# Substitutions in a minibinder against a bacterial Rieske domain-containing protein

Target, a bacterial Rieske domain-containing protein: MADWVKVSEVGELAPGEKKQIDLDGIEVALFNVEGEYFCIEDICTHDGAPLCHGRFSGDEITCPRHGARFSVKTGAALCMPAVEPTETYPVKVEGTDIMIEIDL

Starting binder: NNGLTPAQVRYLWKRMKYGVLGQFSSDILQAEKEGRKYELRDRFGRILERRTREIVAPEDFPDILREALEVWERVFEVYKEVWRRLR

Backbone model:
């Protein structure tokens, strides 16, 4: 059953910044795009590599291994070698808590 | 199963699925050229099955393998189309 889980606080992530979060062995990536927060599963759908350590520019993350780009808003693969989207999670802010909805 | 929650199983399996798929990326172009799509697909399936045995319960394996092979098919067709454009 999915539930809302705190993953960060508003003051911890400025616009243009990203953060990898480990939820009991499940890694997700949280992004700040011009004051809005987005969260995706930290998996490149080309070869399973983590995405979060790659280049974050605008609303796109580039996988550091082979350069596949993904939308951080939708999880869509935007170029080869990735084809499949990576998973996304709804994000909300309650007070200063940044929460995502995820089935743990 | 072995101390892992269902969510942890789904996550680890997904990473493994794409890890195996990525190993085949360069082979897709050669298999297309040689008409060996189904040989490559079978090899992907066998490798994935072997690697996920410790994570996935036997009764769940047919459905998740079928899903993975569908992903493999979609990826194969996209790579095939890219190859055709480069000829």
């Amino acid at each position: 059953m999915a539930d809302w889980v705190k993953v960060s606080e508003v003051g911890e992530l400025a616009p243009g910044e990203k953060k990898q979060i480990d939820l009991d062995g499940i890694e997700v990536a949280l992004f700040n795009v011009e004051g809005e927060y987005f969260c995706i599963e930290d998996i490149c759908t080309h070869d399973g590599a983590p995405l979060c350590h790659g280049r974050f520019s605008g609303d796109e993350i580039t996988c550091p291994r082979h350069g596949a780009r993904f939308s951080v808003k939708t999880g869509a693969a935007l170029c080869m070698p990735a084809v499949e989207p990576t998973e996304t999670y709804p994000v909300k802010v309650e007070g200063t808590d940044i929460m995502i909805e995820i089935d743990l | 199963n072995n101390g892992l929650t269902p969510a942890q199983v789904r996550y680890l399996w997904k990473r493994m699925k794409y890890g195996v798929l990525g190993q085949f990326s360069s082979d897709i172009l050669q298999a297309e050229k040689e008409g060996r799509k189904y040989e490559l697909r079978d090899r992907f399936g066998r490798i994935l099955e072997r690697r996920t045995r410790e994570i996935v319960a036997p009764e769940d394996f047919p459905d998740i393998l079928r899903e993975a092979l569908e992903v493999w098919e979609r990826v194969f067709e996209v790579y095939k189309e890219v190859w055709r454009r480069l000829r």

All structures and binding effects described here were predicted by computation, and none was measured in the laboratory.

1. The first mutant combined Y11E and L21F, and predicted binding moved sharply downward. In helix 1 of the starting binder, Y11 had rested against target G25, I26, E27, E41 and I43, whereas binder L21 only grazed target T45 and H46. The mutant could not be placed reliably on the target. Exchanging an aromatic ring for a carboxylate beside two target glutamates was a plausible cause, although the substitutions were not tested separately.

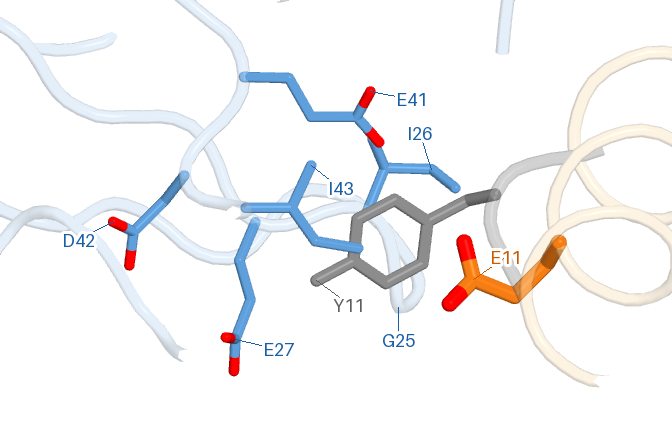
Y11E beside target G25, I26, E27, E41 and I43, with the old side chain gray, the new one orange and target residues blue. Only one of the repeated predictions is pictured each time, with dashes for its possible hydrogen bonds; the text follows the consensus of the predictions, so the two can differ.

2. For V75H and Y79F, in helix 3, the predicted consequence was much worse binding than that of the starting design. Binder H75 still touched target V83, as the valine had. Binder F79 also kept V83, but lost the contact with target M80 and, lacking a hydroxyl, the hydrogen bond to the backbone of target P81. Binder Y11 also lost target G25. Either the missing bond or a polar histidine on a hydrophobic patch could have contributed.

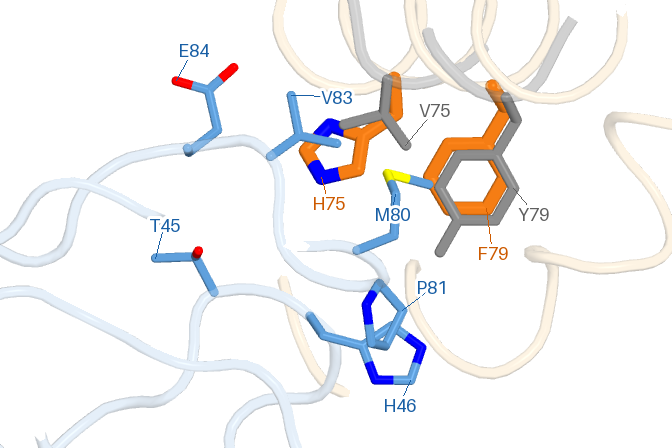
Y79F and V75H with target M80, P81, V83 and E84.

3. Q8R and R15N were evaluated next, giving a far looser predicted binder than the starting design. Binder Q8 had hydrogen-bonded to both the backbone and side chain of target D24 and lain against I26, while binder R15 had touched target I43. No dependable complex was obtained, so the new contacts were unknown. Arginine may have been too long to reproduce the glutamine's bonds, despite its complementary charge.

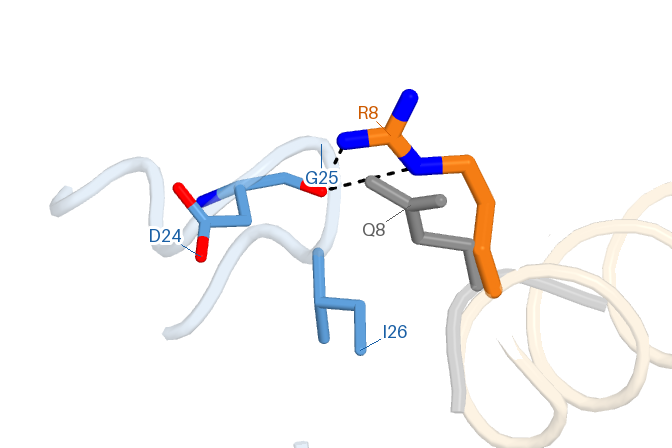
Q8R with target D24, G25 and I26.

4. Carrying K14Q and G22I, the binder was predicted to be much weaker than the starting design. Binder K14 had formed salt bridges with target E41 and E87 and leaned on I43, but the neutral glutamine scarcely reached them. Binder I22 touched target H46 without the backbone-to-backbone hydrogen bond that glycine had made, and binder S25 lost its own bond to H46. Polar interactions were thus lost at two sites, and either may have mattered.

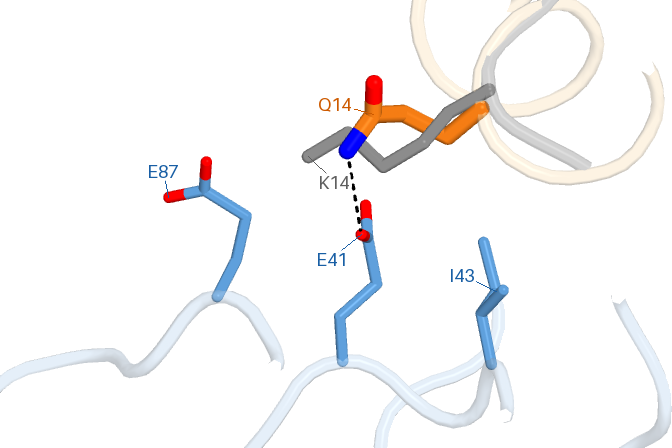
K14Q with target E41, I43 and E87.

5. V71R and R74K, when placed in the starting design, shifted predicted binding very unfavorably. Binder V71 had lain against target E84, with which binder R74 formed a salt bridge. Neither replacement held a steady contact, although both were positively charged. Binder Y18 gained a hydrogen bond to target E84, but binder V75 lost target V83 and binder Y79 lost target M80, suggesting that helix 3 had loosened.

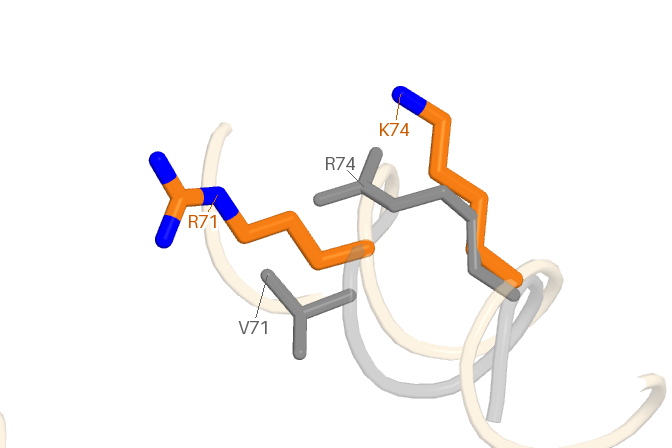
V71R and R74K, with the old binder laid onto the new pose and no target residue near enough to be drawn.

6. With A7S and V78I, the direction of predicted binding was downward, and the starting design remained the best design so far. Binder S7 kept the alanine's contact with target L104 and added a hydrogen bond to the backbone of target D103. Binder I78 touched target V83, as valine had. These contacts did not explain the decline.

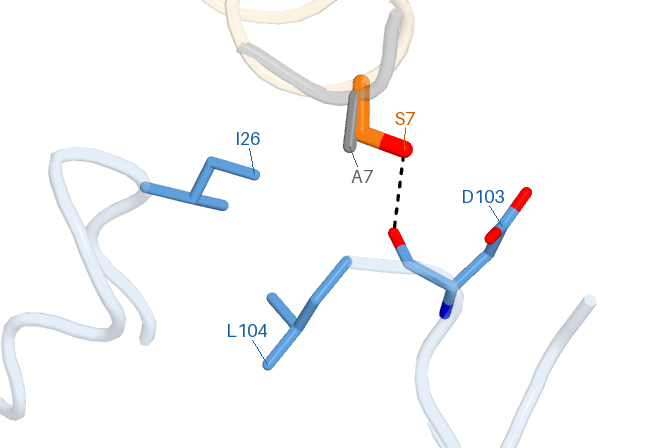
A7S with target I26, D103 and L104.

7. The binder substitutions G19E and D42E had the predicted consequence of improving binding, and both were carried forward. Binder E19, like the glycine before it, only brushed target D47 and G48, and position 42, in helix 2, had no steady target contact with either side chain. Binder R15 moved from target I43 to G48. The contacts offered no clear reason for the gain, which may have been indirect, since glutamate generally favors a helix more than glycine or aspartate does.

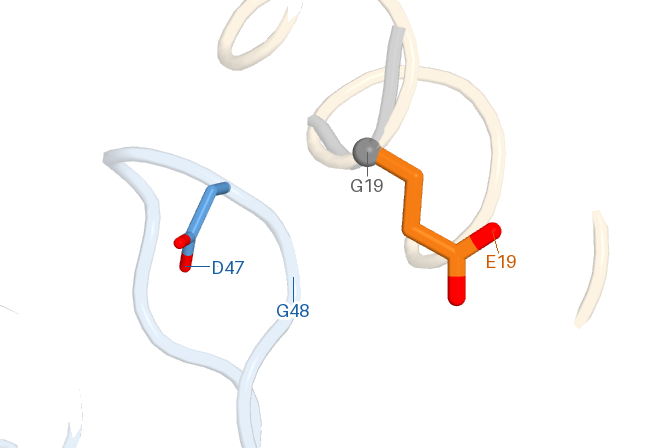
G19E with target D47 and G48.

8. Evaluation of R15K and Y18A gave a looser predicted binder than the best design so far. Binder K15 hydrogen-bonded to the backbone of target G48, which the arginine had simply touched. Binder A18 retained target T45 and D47 but lacked the tyrosine's reach to E84, and binder K14 lost target I43. The reduced packing may have outweighed the new bond.

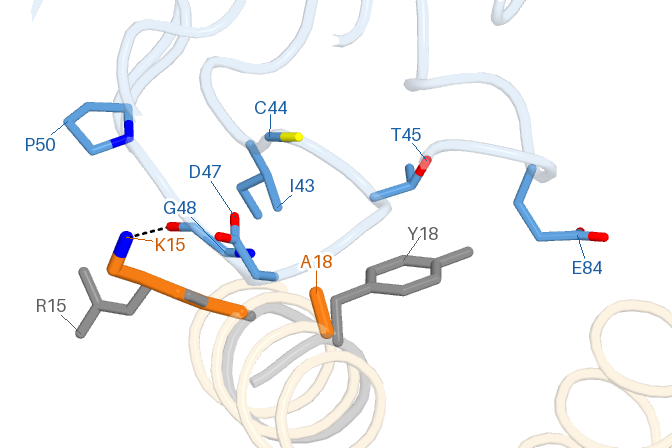
Y18A and R15K with target I43, T45, D47, G48 and E84.

9. Carrying Y18N and E19Y, the binder was predicted to bind about as well as the best design so far, which was retained. Binder N18 kept target T45 and D47, exchanged E84 for I43, and hydrogen-bonded to the backbone of target C44. Binder Y19 remained at the fringe of target D47 and G48. Elsewhere, binder R10 lost its salt bridge with target D103, and binder K14 and R15 lost target I43 and G48, respectively. Gains and losses may have cancelled.

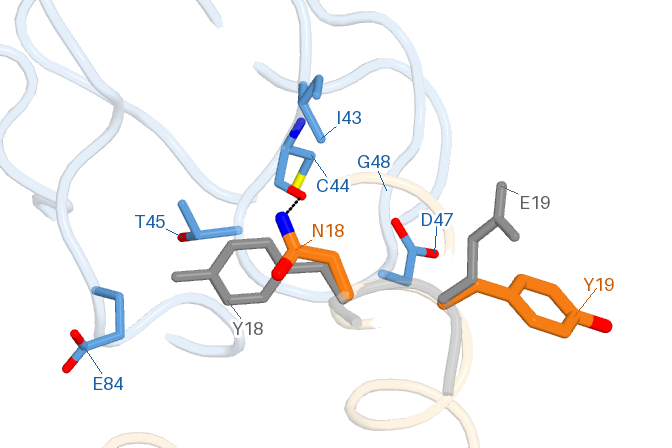
Y18N and E19Y with target I43, C44, T45, D47, G48 and E84.

10. Q8S and Y11T, introduced into the best design so far, lowered predicted binding greatly. Binder S8 touched only target G25, giving up D24 and I26, and binder T11 kept only target I26 from the tyrosine's broad footprint. Binder Y79 also lost contact with target P81. Binder R15 gained a salt bridge with target E27, contact with I43 and a bond to the G48 backbone, but these apparently could not compensate for the shortened side chains.

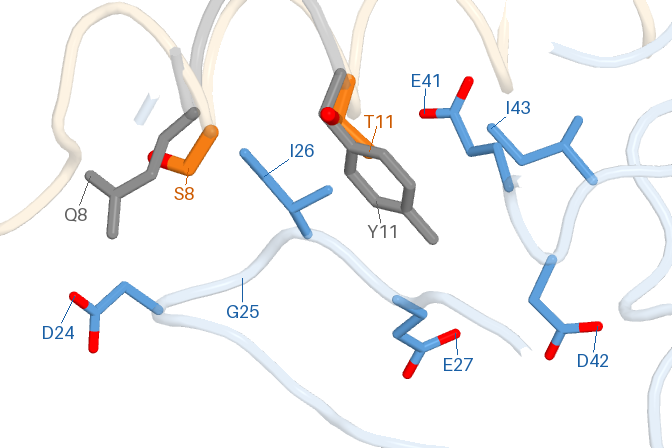
Y11T and Q8S with target D24, G25, I26, E27, E41 and I43.

11. With Y18N and Q23I, predicted binding moved upward, and this mutant became the best design so far. Binder N18 again gave up target E84, lay against I43, T45 and D47, and bonded to the C44 backbone, with the same losses at binder R10, K14 and R15 as in mutant 9. Neither glutamine nor isoleucine at binder position 23 held a steady target contact. The contacts therefore did not explain why the two mutants differed: I23 may have helped indirectly, or E19Y may have masked a benefit of N18.

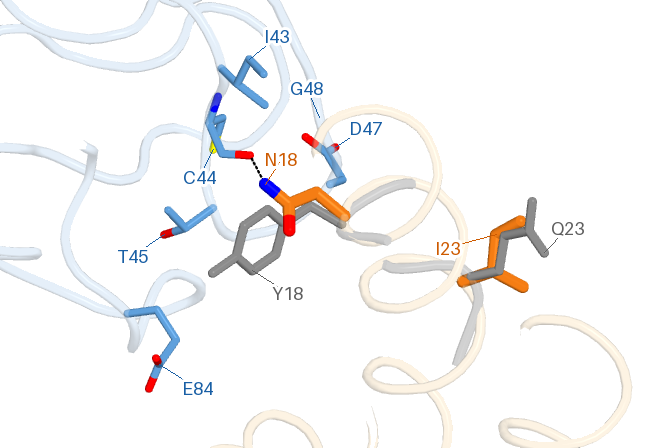
Y18N and Q23I with target I43, C44, T45, D47 and E84.

12. For N18Y and E32P, the computed consequence was worse binding than that of the best design so far. The restored tyrosine touched target T45 and E84 but lost I43, D47 and the bond to C44. Binder R10, K14 and S25 regained their interactions with target D103, I43 and H46, respectively. The result was consistent with a preference for asparagine, but proline at binder position 32, though without steady target contact, could also have disturbed helix 1.

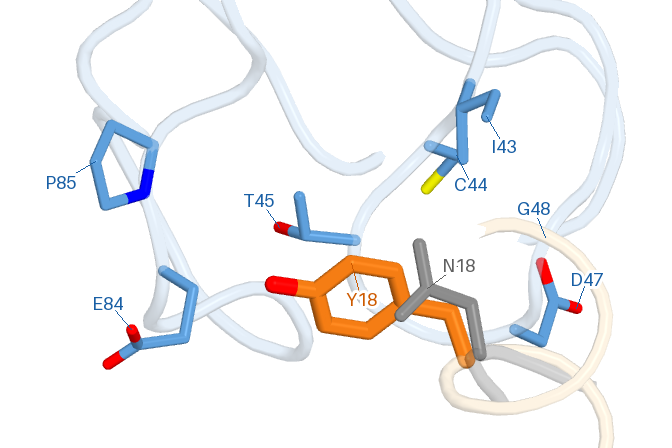
N18Y with target I43, C44, T45, D47 and E84.

13. When Q8Y and Y11M were evaluated, the modelled binder was far looser than the best design so far. Binder Q8 had bonded to the backbone of target D24, and binder Y11 had spanned target G25 to E27, E41 and I43. The mutant had no trustworthy bound arrangement. A bulky ring at position 8 may have fitted poorly, and flexible methionine may have been an inadequate replacement for a flat aromatic surface.

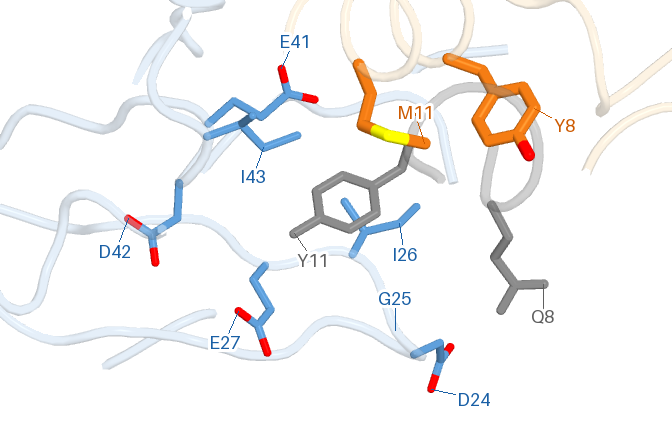
Y11M and Q8Y, laid onto the earlier design's pose, with target D24, G25, I26, E27, E41 and I43.

14. Carrying V71R and Y79F, the binder was expected to be much weaker than the best design so far. Binder V71 had touched target E84, and binder Y79 had covered target M80 and V83 while bonding to the P81 backbone. The new contacts could not be assigned with confidence. Each substitution had already appeared in a much poorer mutant with a different partner, which cast suspicion on both without isolating either.

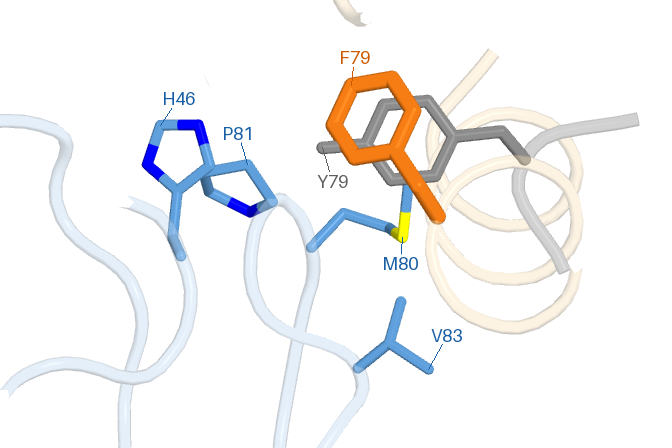
Y79F, laid onto the earlier design's pose, with target H46, M80, P81 and V83.

15. A7K and V71H, when placed in the best design so far, shifted predicted binding unfavorably. Binder K7 kept target L104 and additionally touched D103, without forming a salt bridge. Binder H71 preserved the valine's contact with target E84, against which binder R74 now also packed. The contacts did not account for the loss.

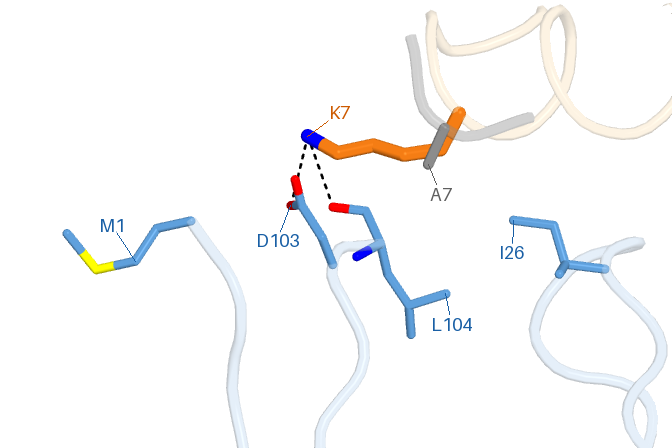
A7K with target I26, D103 and L104.

16. With R15A and G22E, predicted binding fell steeply relative to the best design so far. Binder R15 had only skimmed target I43 and G48, whereas the backbone of binder G22 had hydrogen-bonded to that of target H46. No reliable complex emerged. As with isoleucine in mutant 4, a side chain at position 22 may have obstructed this close approach, although a contribution from R15A could not be excluded.

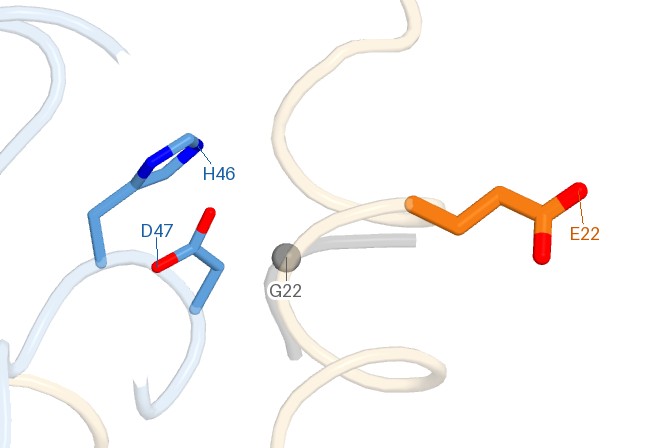
G22E, laid onto the earlier design's pose, with target H46 and D47.

The best design overall was mutant 11, carrying Y18N, G19E, Q23I and D42E. It was predicted to bind far better than the starting design, with a confidently modelled interface.

Final binder: NNGLTPAQVRYLWKRMKNEVLGIFSSDILQAEKEGRKYELRERFGRILERRTREIVAPEDFPDILREALEVWERVFEVYKEVWRRLR

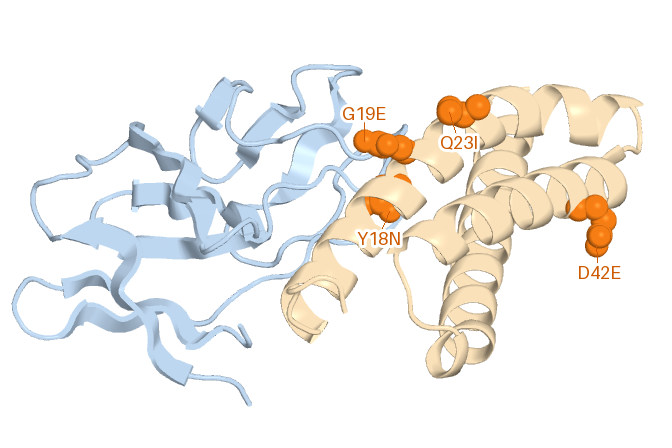
The final complex, with the target pale blue, the binder pale orange and side chains that differ from the start as orange spheres.

Because substitutions came in pairs, preferences at single positions remained inferences. Along binder helix 1, the predictions favored a small alanine at 7 against target L104, glutamine at 8 for the target D24 backbone, a broad tyrosine ring at 11 over the target strands around I26 and E41, and a positive lysine at 14 for target E41 and E87. Facing the target loop, they favored asparagine at 18 and glycine at 22, which bonded to the backbones of target C44 and H46. In helix 3, they favored valine at 71 and arginine at 74 against target E84, and compact hydrophobic valines at 75 and 78 against target V83. Tyrosine at 79 supplied the bond to target P81 and, with the untested binder V82, covered target M80.

The predictions disfavored mutants that replaced binder Q8 or Y11, neutralized K14, added a side chain at 22, removed the Y79 hydroxyl or placed arginine at 71. Extra hydrogen bonds or positive charge did not by themselves ensure better predicted binding to this acidic surface. The favored route preserved the main contacts while combining N18 with changes at the edge of the interface or outside it.